The target is a YgiT-type zinc finger domain-containing protein from Paenibacillaceae, possibly a single domain of it: MTITCTCGSVMRLSLRTLIYSSKVEINNVPIYTCESCHRSEVFSAVKGDLTSLIEHIADSQDEPSKIRFDECNELAFLLMKASDQELLHESLMNIIEERINELLDMLLLAKSLNDPAWVEELRGRLRQISDHYVISGTLGRDH

The starting binder is a nanobody (VHH) of 113 residues: EVQLVESGGGVVQPGGSLRLSCVASRIDISRNAMAWYRQTPGNQRDWLATISPSSLTLYADSVKGRFTVSRDNAKNTVYLQMNSLRPEDTALYYCRDLLLGYWGQGTLVTVSS

Backbone model:
């Protein structure tokens, strides 16, 4: 959850807007910022998806002026959902559990409809969560 | 801000038809499953139909054979064709983006003679 800055202080994770090529706003990007020296870095778990998004924008001739990163990355989505109010650790875990259950319900639906492209999308979204959070205890009920 | 806007509701006689529309703005629904729900006063919203990103569909038993959900991703729009309407279909109808969880404001359908 937290990481240590090169200066020794704690870095805090928050959602920020990046500007690409002076033209495109990319909203809701998870970024660590040091509380002491104010250095920042993109949350390593989302770098791959952010890089892919930027490459897509660079290759596109028809670029929107604003893009929501939370639409394509589940960690960003969870942080956005959690940012509306004062958070306790337990409240964040409940948000994560509810989201996993929502994605699993959609995955079952996609399988029952025989929609393999949607199955692949949902599996990718579940992997984004499981690769970067411990989801002990709750997975036994719904898997 | 993300918006889902339903339209096409109105008053119709039993046995009649209506076509509802749900236009999305500030999100691209082409990769999202979309659903229709309805609500009568004092009750929870009832699921009616779902359409997958690939336009595969599933219906509640109460509307199967009478309602058809479809989508036009180029217009960022989902439709609900309602045929053979009954007085019990009277409700406020909502569309929903299942992936991100957004709801529309609803459109009222009244079926009465």
């Amino acid at each position: 959850m937290t990481i240590t800055c090169t200066c020794g202080s704690v870095m805090r994770l928050s959602l920020r807007t990046l500007i690409y090529s002076s033209k495109v706003e990319i909203n809701n990007v998870p970024i660590y910022t040091c509380e002491s020296c104010h250095r920042s870095e993109v949350f390593s778990a989302v770098k791959g998806d952010l890089t892919s998004l930027i490459e897509h924008i660079a290759d596109s001739q028809d670029e929107p002026s604003k893009i929501r990163f939370d639409e394509c990355n589940e960690l960003a989505f969870l942080l956005m959902k959690a940012s509306d109010q004062e958070l306790l650790h337990e409240s964040l875990m409940n948000i994560i559990e509810e989201r996993i259950n929502e994605l699993l319900d959609m995955l079952l639906l996609a399988k029952s409809l025989n929609d393999p492209a949607w199955v692949e999308e949902l599996r990718g979204r579940l992997r984004q969560i499981s690769d970067h959070y411990v989801i002990s205890g709750t997975l036994g009920r719904d898997h | 801000e993300v918006q889902l806007v339903e339209s096409g509701g109105g008053v119709v006689q039993p046995g009649g038809s209506l076509r509802l529309s749900c236009v999305a703005s500030r999100i691209d629904i082409s990769r999202n499953a979309m659903a229709w729900y309805r609500q009568t006063p004092g009750n929870q919203r009832d699921w009616l139909a779902t359409i997958s990103p690939s336009s595969l569909t599933l219906y509640a038993d109460s509307v199967k054979g009478r309602f058809t959900v479809s989508r036009d991703n180029a217009k960022n729009t989902v439709y609900l064709q309602m045929n053979s309407l009954r007085p019990e279909d009277t409700a406020l109808y909502y569309c929903r983006d299942l992936l991100l969880g957004y709801w529309g404001q609803g459109t009222l359908v009244t079926v009465s003679s």

The site is largely helical. The binder's CDR2 loop meets target residues Leu109, Leu113, Asp115 and Trp118, while CDR3 reaches Arg68, Phe77, Arg99 and Arg125. In CDR1, binder Arg31 forms a salt bridge with target Glu121, and Ala33 rests against Trp118. Numbering runs sequentially along each chain and follows no antibody scheme. All structures and outcomes here are computed predictions, untested by experiment.

## Mutant 1: p.Leu56Met + p.Leu99Ile

Binder Leu56, in CDR2, lies against target Leu113 and Asp115. Leu99, in CDR3, touches target Arg125 and makes a backbone hydrogen bond to target Arg99. The mutant underperforms the starting design in silico.

Met56 keeps only Leu113. Ile99 retains the backbone bond but exchanges Arg125 for Met106, and the binder's Arg31 salt bridge disappears. Either substitution could be responsible, and neither is kept.

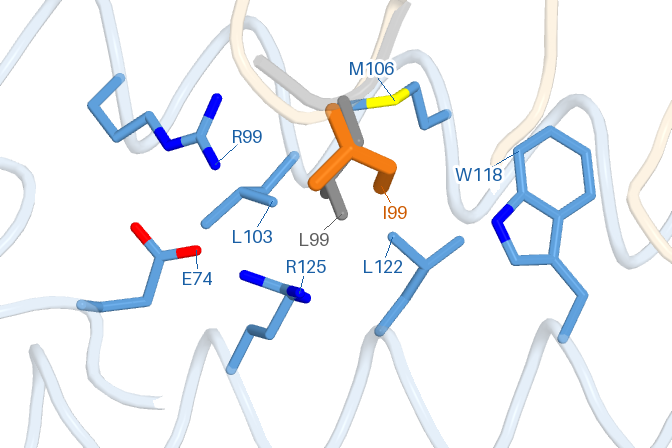
The p.Leu99Ile substitution near target Arg99, Met106 and Arg125, with the old side chain gray, the new one orange and target residues blue. In every panel, a dashed line is a polar contact in that particular model; some don't hold up in repeat predictions, and the text doesn't count them.

## Mutant 2: p.Leu99Gln

The same leucine beside target Arg99 and Arg125 becomes a polar glutamine. The substitution is predicted to be tolerated, performing about as well as the starting design, which stays in place.

Gln99 preserves both contacts and adds Met106. Elsewhere, binder Ile27 settles against target Arg68 and Glu71, while the Arg31 salt bridge is lost. A main-chain bond needs no particular side chain, which may help explain the tolerance.

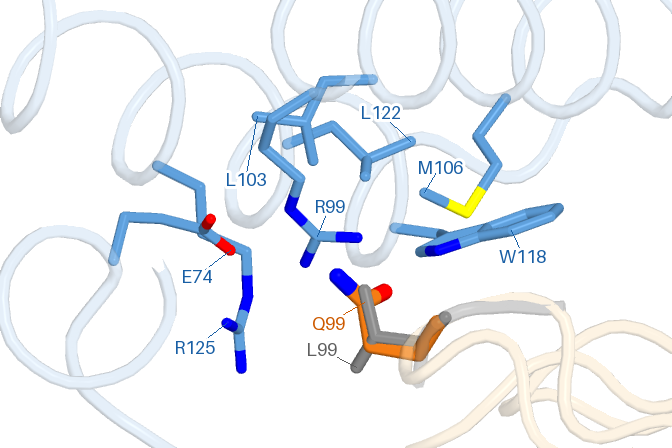
The p.Leu99Gln substitution among target Arg99, Met106 and Arg125.

## Mutant 3: p.Ile27Asn + p.Leu100Met

Ile27, in CDR1, only grazes target Glu71, and Leu100, in CDR3, packs against target Phe77. This pair outperforms the starting design in silico and becomes the best design so far.

Asn27 remains marginal, whereas Met100 touches both Phe77 and Glu71. A long, flexible methionine plausibly fits the aromatic ring while reaching farther than leucine, although the two substitutions are not tested separately.

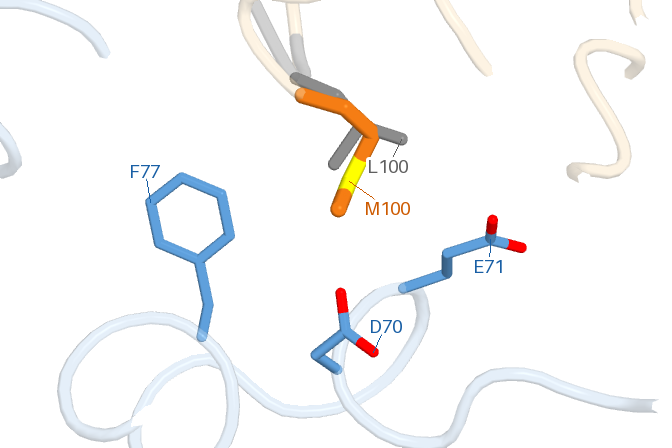
The p.Leu100Met substitution beside target Asp70, Glu71 and Phe77.

## Mutant 4: p.Pro53Trp + p.Leu56Trp

In CDR2, Pro53 sits against target Trp118, and Leu56 covers Leu113 and Asp115. Replacing both is predicted to be severely damaging relative to the best design so far.

The binder can no longer be placed with confidence, so its new contacts are unknown. Two large indole rings may be more than this part of the interface can accommodate.

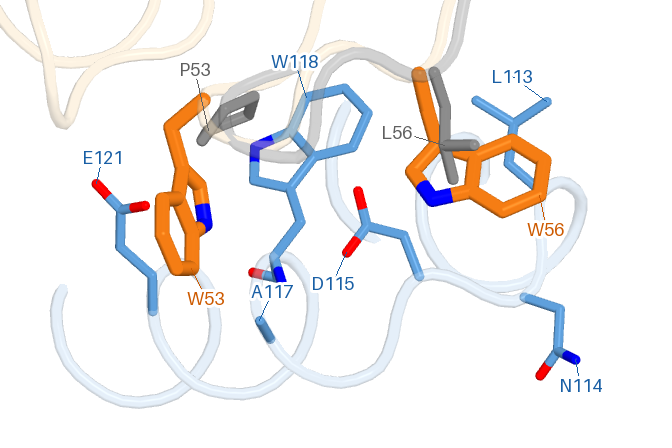
The p.Pro53Trp and p.Leu56Trp substitutions near target Leu113, Asp115 and Trp118.

## Mutant 5: p.Pro53Leu

Here the proline facing target Trp118 is replaced on its own. In silico, the mutant underperforms the best design so far.

Leu53 still touches Trp118 and adds Ala117, so the extra contact brings no net benefit. Proline restricts the backbone, and it may hold CDR2 in a shape that suits this surface.

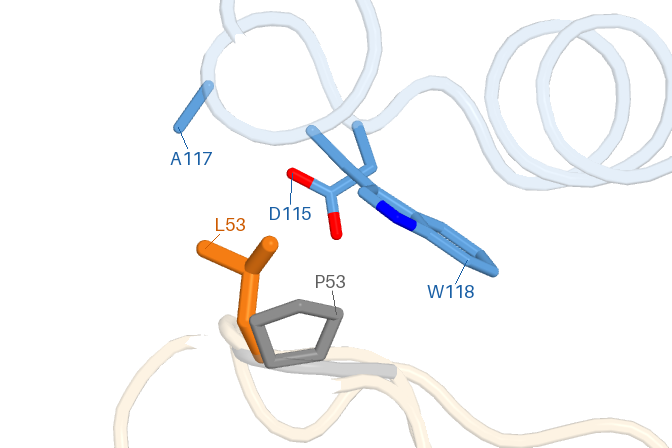
The p.Pro53Leu substitution beside target Ala117 and Trp118.

## Mutant 6: p.Thr50Ser

In the best design so far, Thr50 of CDR2 makes only glancing contact with target Leu109. Removing its methyl group is predicted to be damaging.

Ser50 brushes Leu109 just as lightly, so the contacts do not explain the result. Threonine's branched side chain might help support the nanobody's own strand.

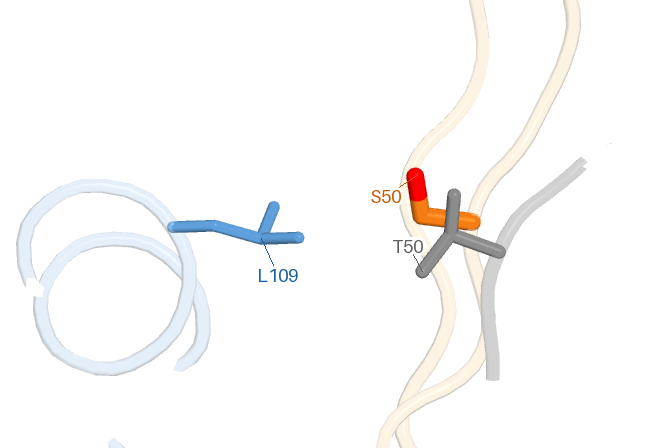
The p.Thr50Ser substitution opposite target Leu109.

## Mutant 7: p.Asn27Tyr + p.Ser52Ala

Asn27 lies at the fringe, near target Glu71. Ser52, in CDR2, hydrogen bonds to target Asp115 and packs against Trp118. The mutant underperforms the best design so far by a wide margin in silico.

No reliable binding arrangement emerges. Alanine lacks the hydroxyl that engages the aspartate, a plausible cause, but the bulky Tyr27 could also contribute.

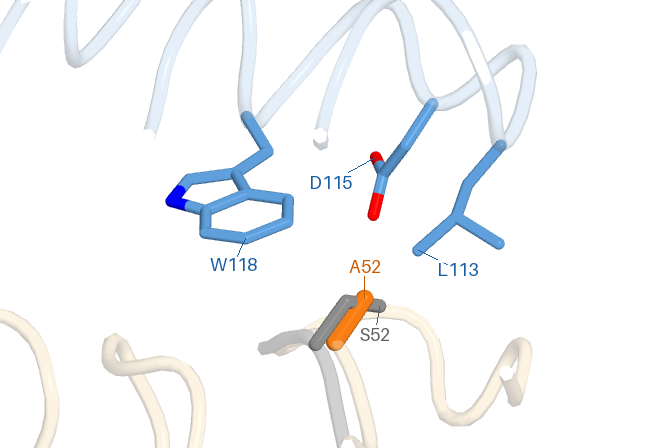
The p.Ser52Ala substitution near target Leu113, Asp115 and Trp118.

## Mutant 8: p.Leu98Arg + p.Leu99Asn

In CDR3, Leu98 just reaches target Met106, while Leu99 contacts target Arg99 and Arg125. Together the substitutions are predicted to be damaging, and the best design so far stands.

Arg98 packs against Met106. Asn99 also touches Met106 and keeps the backbone bond, but loses Arg125. Binder Arg26 gains a backbone hydrogen bond to target Arg68. Asparagine may be too short, or the new positive charge may be unwelcome near the target's arginines.

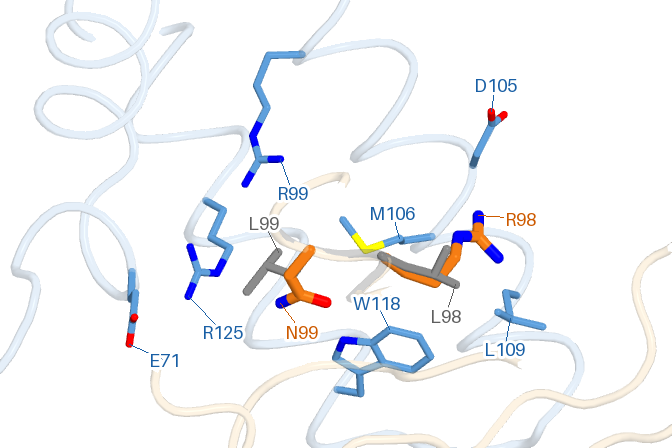
The p.Leu98Arg and p.Leu99Asn substitutions near target Arg99, Met106 and Arg125.

## Mutant 9: p.Ser54Pro + p.Met100Leu

Ser54, in CDR2, hydrogen bonds to target Asp115, and Met100 rests on target Glu71 and Phe77. Against the best design so far, the predicted damage is large.

The binder docks differently, with neither new residue holding a stable target contact. Leu100 was compatible with the original arrangement, so suspicion falls on Pro54, which has neither a hydroxyl nor a backbone NH to offer Asp115. The pairing leaves this unproven.

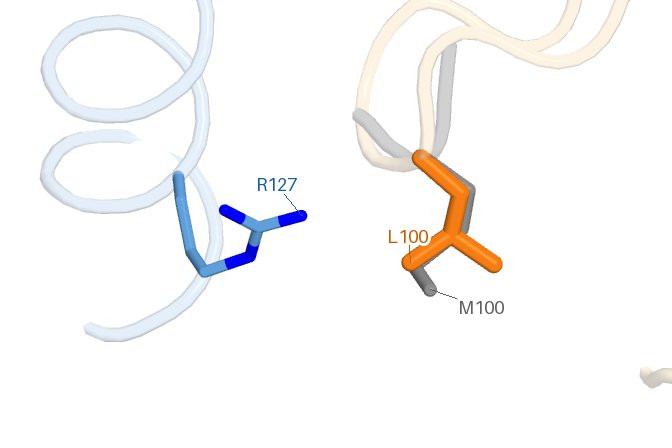
The p.Met100Leu substitution and target Arg127, with the old binder superimposed on the mutant's pose.

## Mutant 10: p.Ser52Tyr + p.Leu98Ile

Ser52 engages target Asp115 and Trp118, while Leu98 skims target Met106. In silico, this combination greatly underperforms the best design so far.

The complex is too uncertain for contacts to be assigned. Tyrosine has a hydroxyl but carries it much farther from the backbone, probably too far to stand in for serine. An effect of Ile98 cannot be excluded.

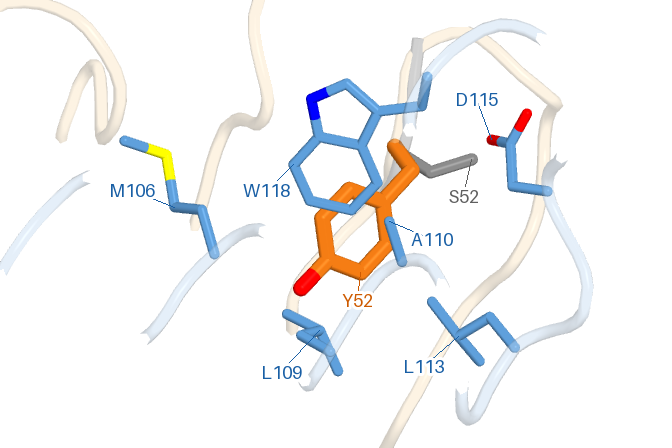
The p.Ser52Tyr substitution, overlaid on the earlier design's pose, near target Leu113, Asp115 and Trp118.

## Mutant 11: p.Leu99Gln + p.Met100Thr

These CDR3 neighbors contact target Arg99 and Arg125 through Leu99, and Glu71 and Phe77 through Met100. The mutant underperforms the best design so far in silico.

Gln99 keeps both contacts and adds a hydrogen bond to Glu74, while Thr100 retains only Phe77. Binder Asp28 gains a backbone bond to Glu71, and binder Tyr102 loses its hydrogen bond to Arg68. Since Gln99 was tolerated in the starting design, the short Thr100 is the likelier liability.

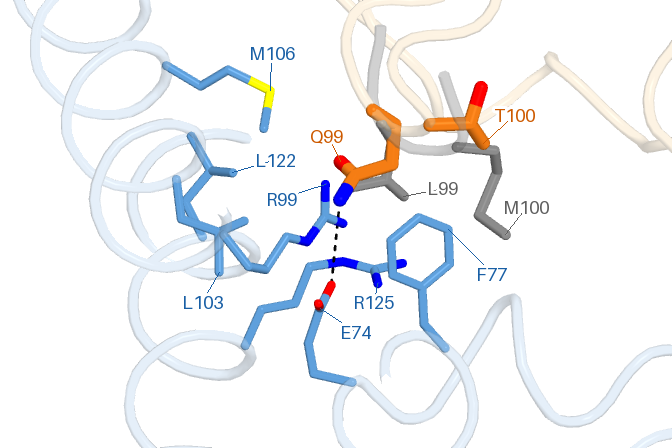
The p.Leu99Gln and p.Met100Thr substitutions near target Glu74, Phe77, Arg99 and Arg125.

## Mutant 12: p.Asp28Leu

Asp28, in CDR1, lightly touches target Glu71. Leucine here is predicted to be advantageous, and this mutant takes over as the best design so far.

Leu28 itself only grazes Glu71 and Cys72. However, binder Arg26 now forms a salt bridge with Glu71 and packs against Arg68, Tyr102 bonds to Glu71 instead of Arg68, and Ser54 adds a backbone bond to Asp115. Removing a negative charge beside the glutamate probably relieves repulsion and lets neighboring residues engage it.

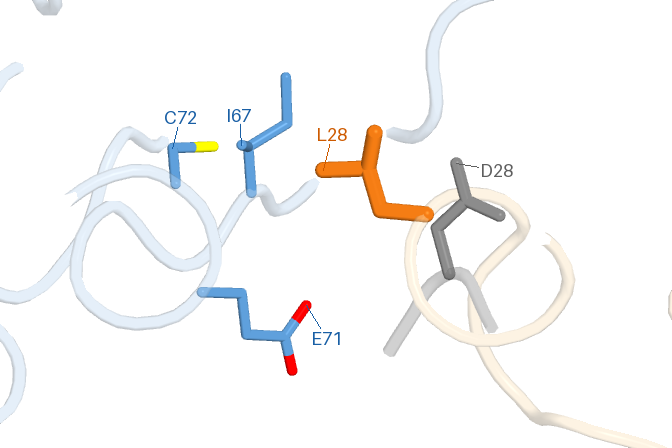
The p.Asp28Leu substitution near target Ile67, Glu71 and Cys72.

## Mutant 13: p.Ser52Leu

The serine contacting target Asp115 and Trp118 is now replaced alone. The change is predicted to be highly damaging to the best design so far.

No trustworthy placement is found, and this time position 52 alone is responsible. Taken with the alanine and tyrosine mutants, this suggests a need for a side chain that is both small and able to hydrogen bond.

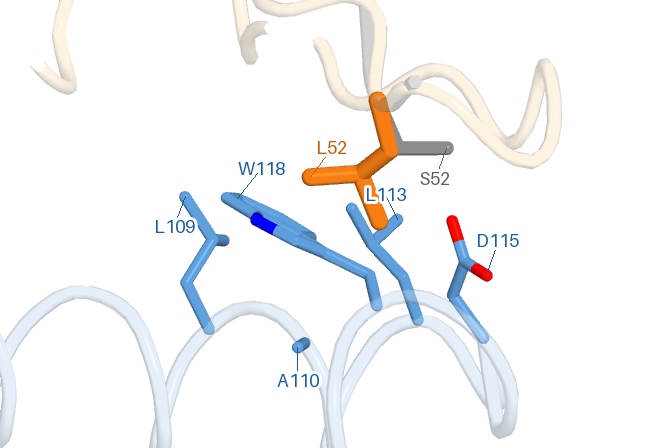
The p.Ser52Leu substitution, overlaid on the earlier design's pose, near target Leu113, Asp115 and Trp118.

## Mutant 14: p.Leu56Phe + p.Tyr102Arg

Leu56 lies against target Leu113 and Asp115, and Tyr102, in CDR3, hydrogen bonds to target Glu71. In silico, the pair underperforms the best design so far.

Phe56 keeps the same partners. Arg102 forms a salt bridge with Glu71 but also approaches the positive Arg68, which binder Arg26 stops packing against. Repulsion may outweigh the new ion pair, though Phe56 could share the blame.

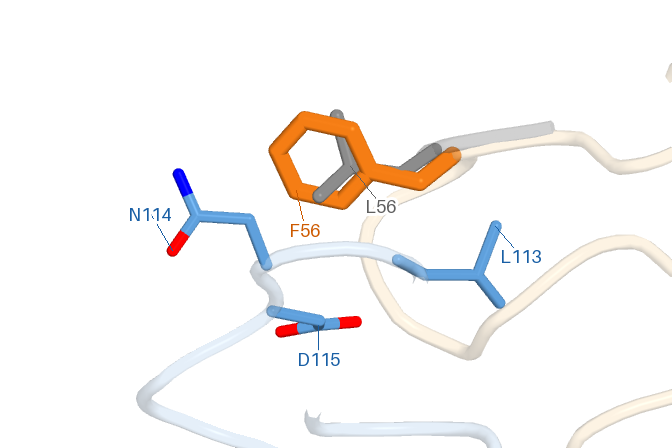
The p.Leu56Phe substitution beside target Leu113, Asn114 and Asp115.

## Mutant 15: p.Asn27Ile + p.Met100Gln

Asn27 has no persistent target contact at this stage, while Met100 packs against target Glu71 and Phe77. The substitutions are predicted to be strongly damaging relative to the best design so far.

Ile27 touches Glu71, and Gln100 keeps methionine's partners while hydrogen bonding to the side chain and backbone of Asp70. Yet binder Arg26 loses both Arg68 and Glu71, and Tyr102 switches back from Glu71 to Arg68. The new bonds may not repay this disruption, which could stem from either substitution.

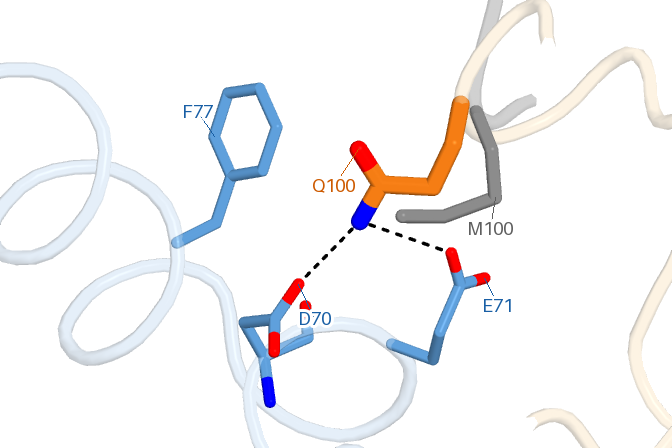
The p.Met100Gln substitution beside target Asp70, Glu71 and Phe77.

## What the target favors

The best design overall is mutant 12, carrying p.Ile27Asn + p.Asp28Leu + p.Leu100Met. It outperforms the starting design in silico, and its interface is predicted with moderate confidence.

Its sequence is: EVQLVESGGGVVQPGGSLRLSCVASRNLISRNAMAWYRQTPGNQRDWLATISPSSLTLYADSVKGRFTVSRDNAKNTVYLQMNSLRPEDTALYYCRDLLMGYWGQGTLVTVSS

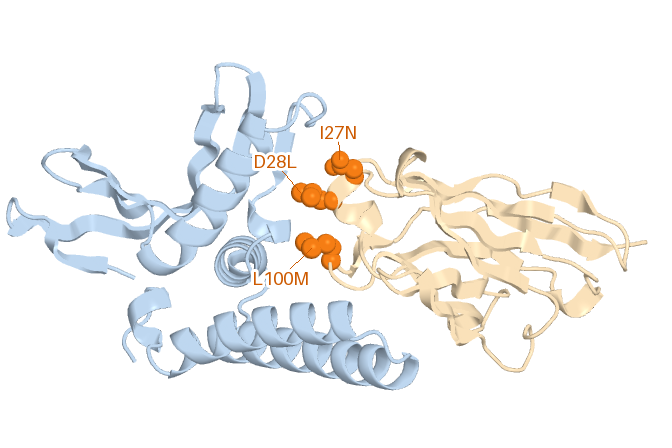
The final complex, with the target pale blue, the binder pale orange and side chains that differ from the start as orange spheres.

Around target Asp115 and Trp118, the predictions favor a compact CDR2: small hydrogen-bonding serines at 52 and 54, proline at 53 and leucine at 56, with Thr50 retained and Ala33 of CDR1 alongside. Ser52 appears especially sensitive, and no mutant that enlarges this loop's side chains helps.

In CDR3, the predictions favor leucine at 99, or glutamine as a tolerated alternative, both reaching target Arg125 and keeping the backbone bond to Arg99. At 100, they favor a long, nonpolar methionine spanning Glu71 and Phe77. Target Glu71 is best served by binder Arg26 and Tyr102, with an uncharged leucine at 28.

The features to avoid, on these predictions, are an acidic residue beside Glu71, bulk or lost hydroxyls near Asp115, and possibly more positive charge near Arg68. Added hydrogen bonds or salt bridges do not by themselves make a better design.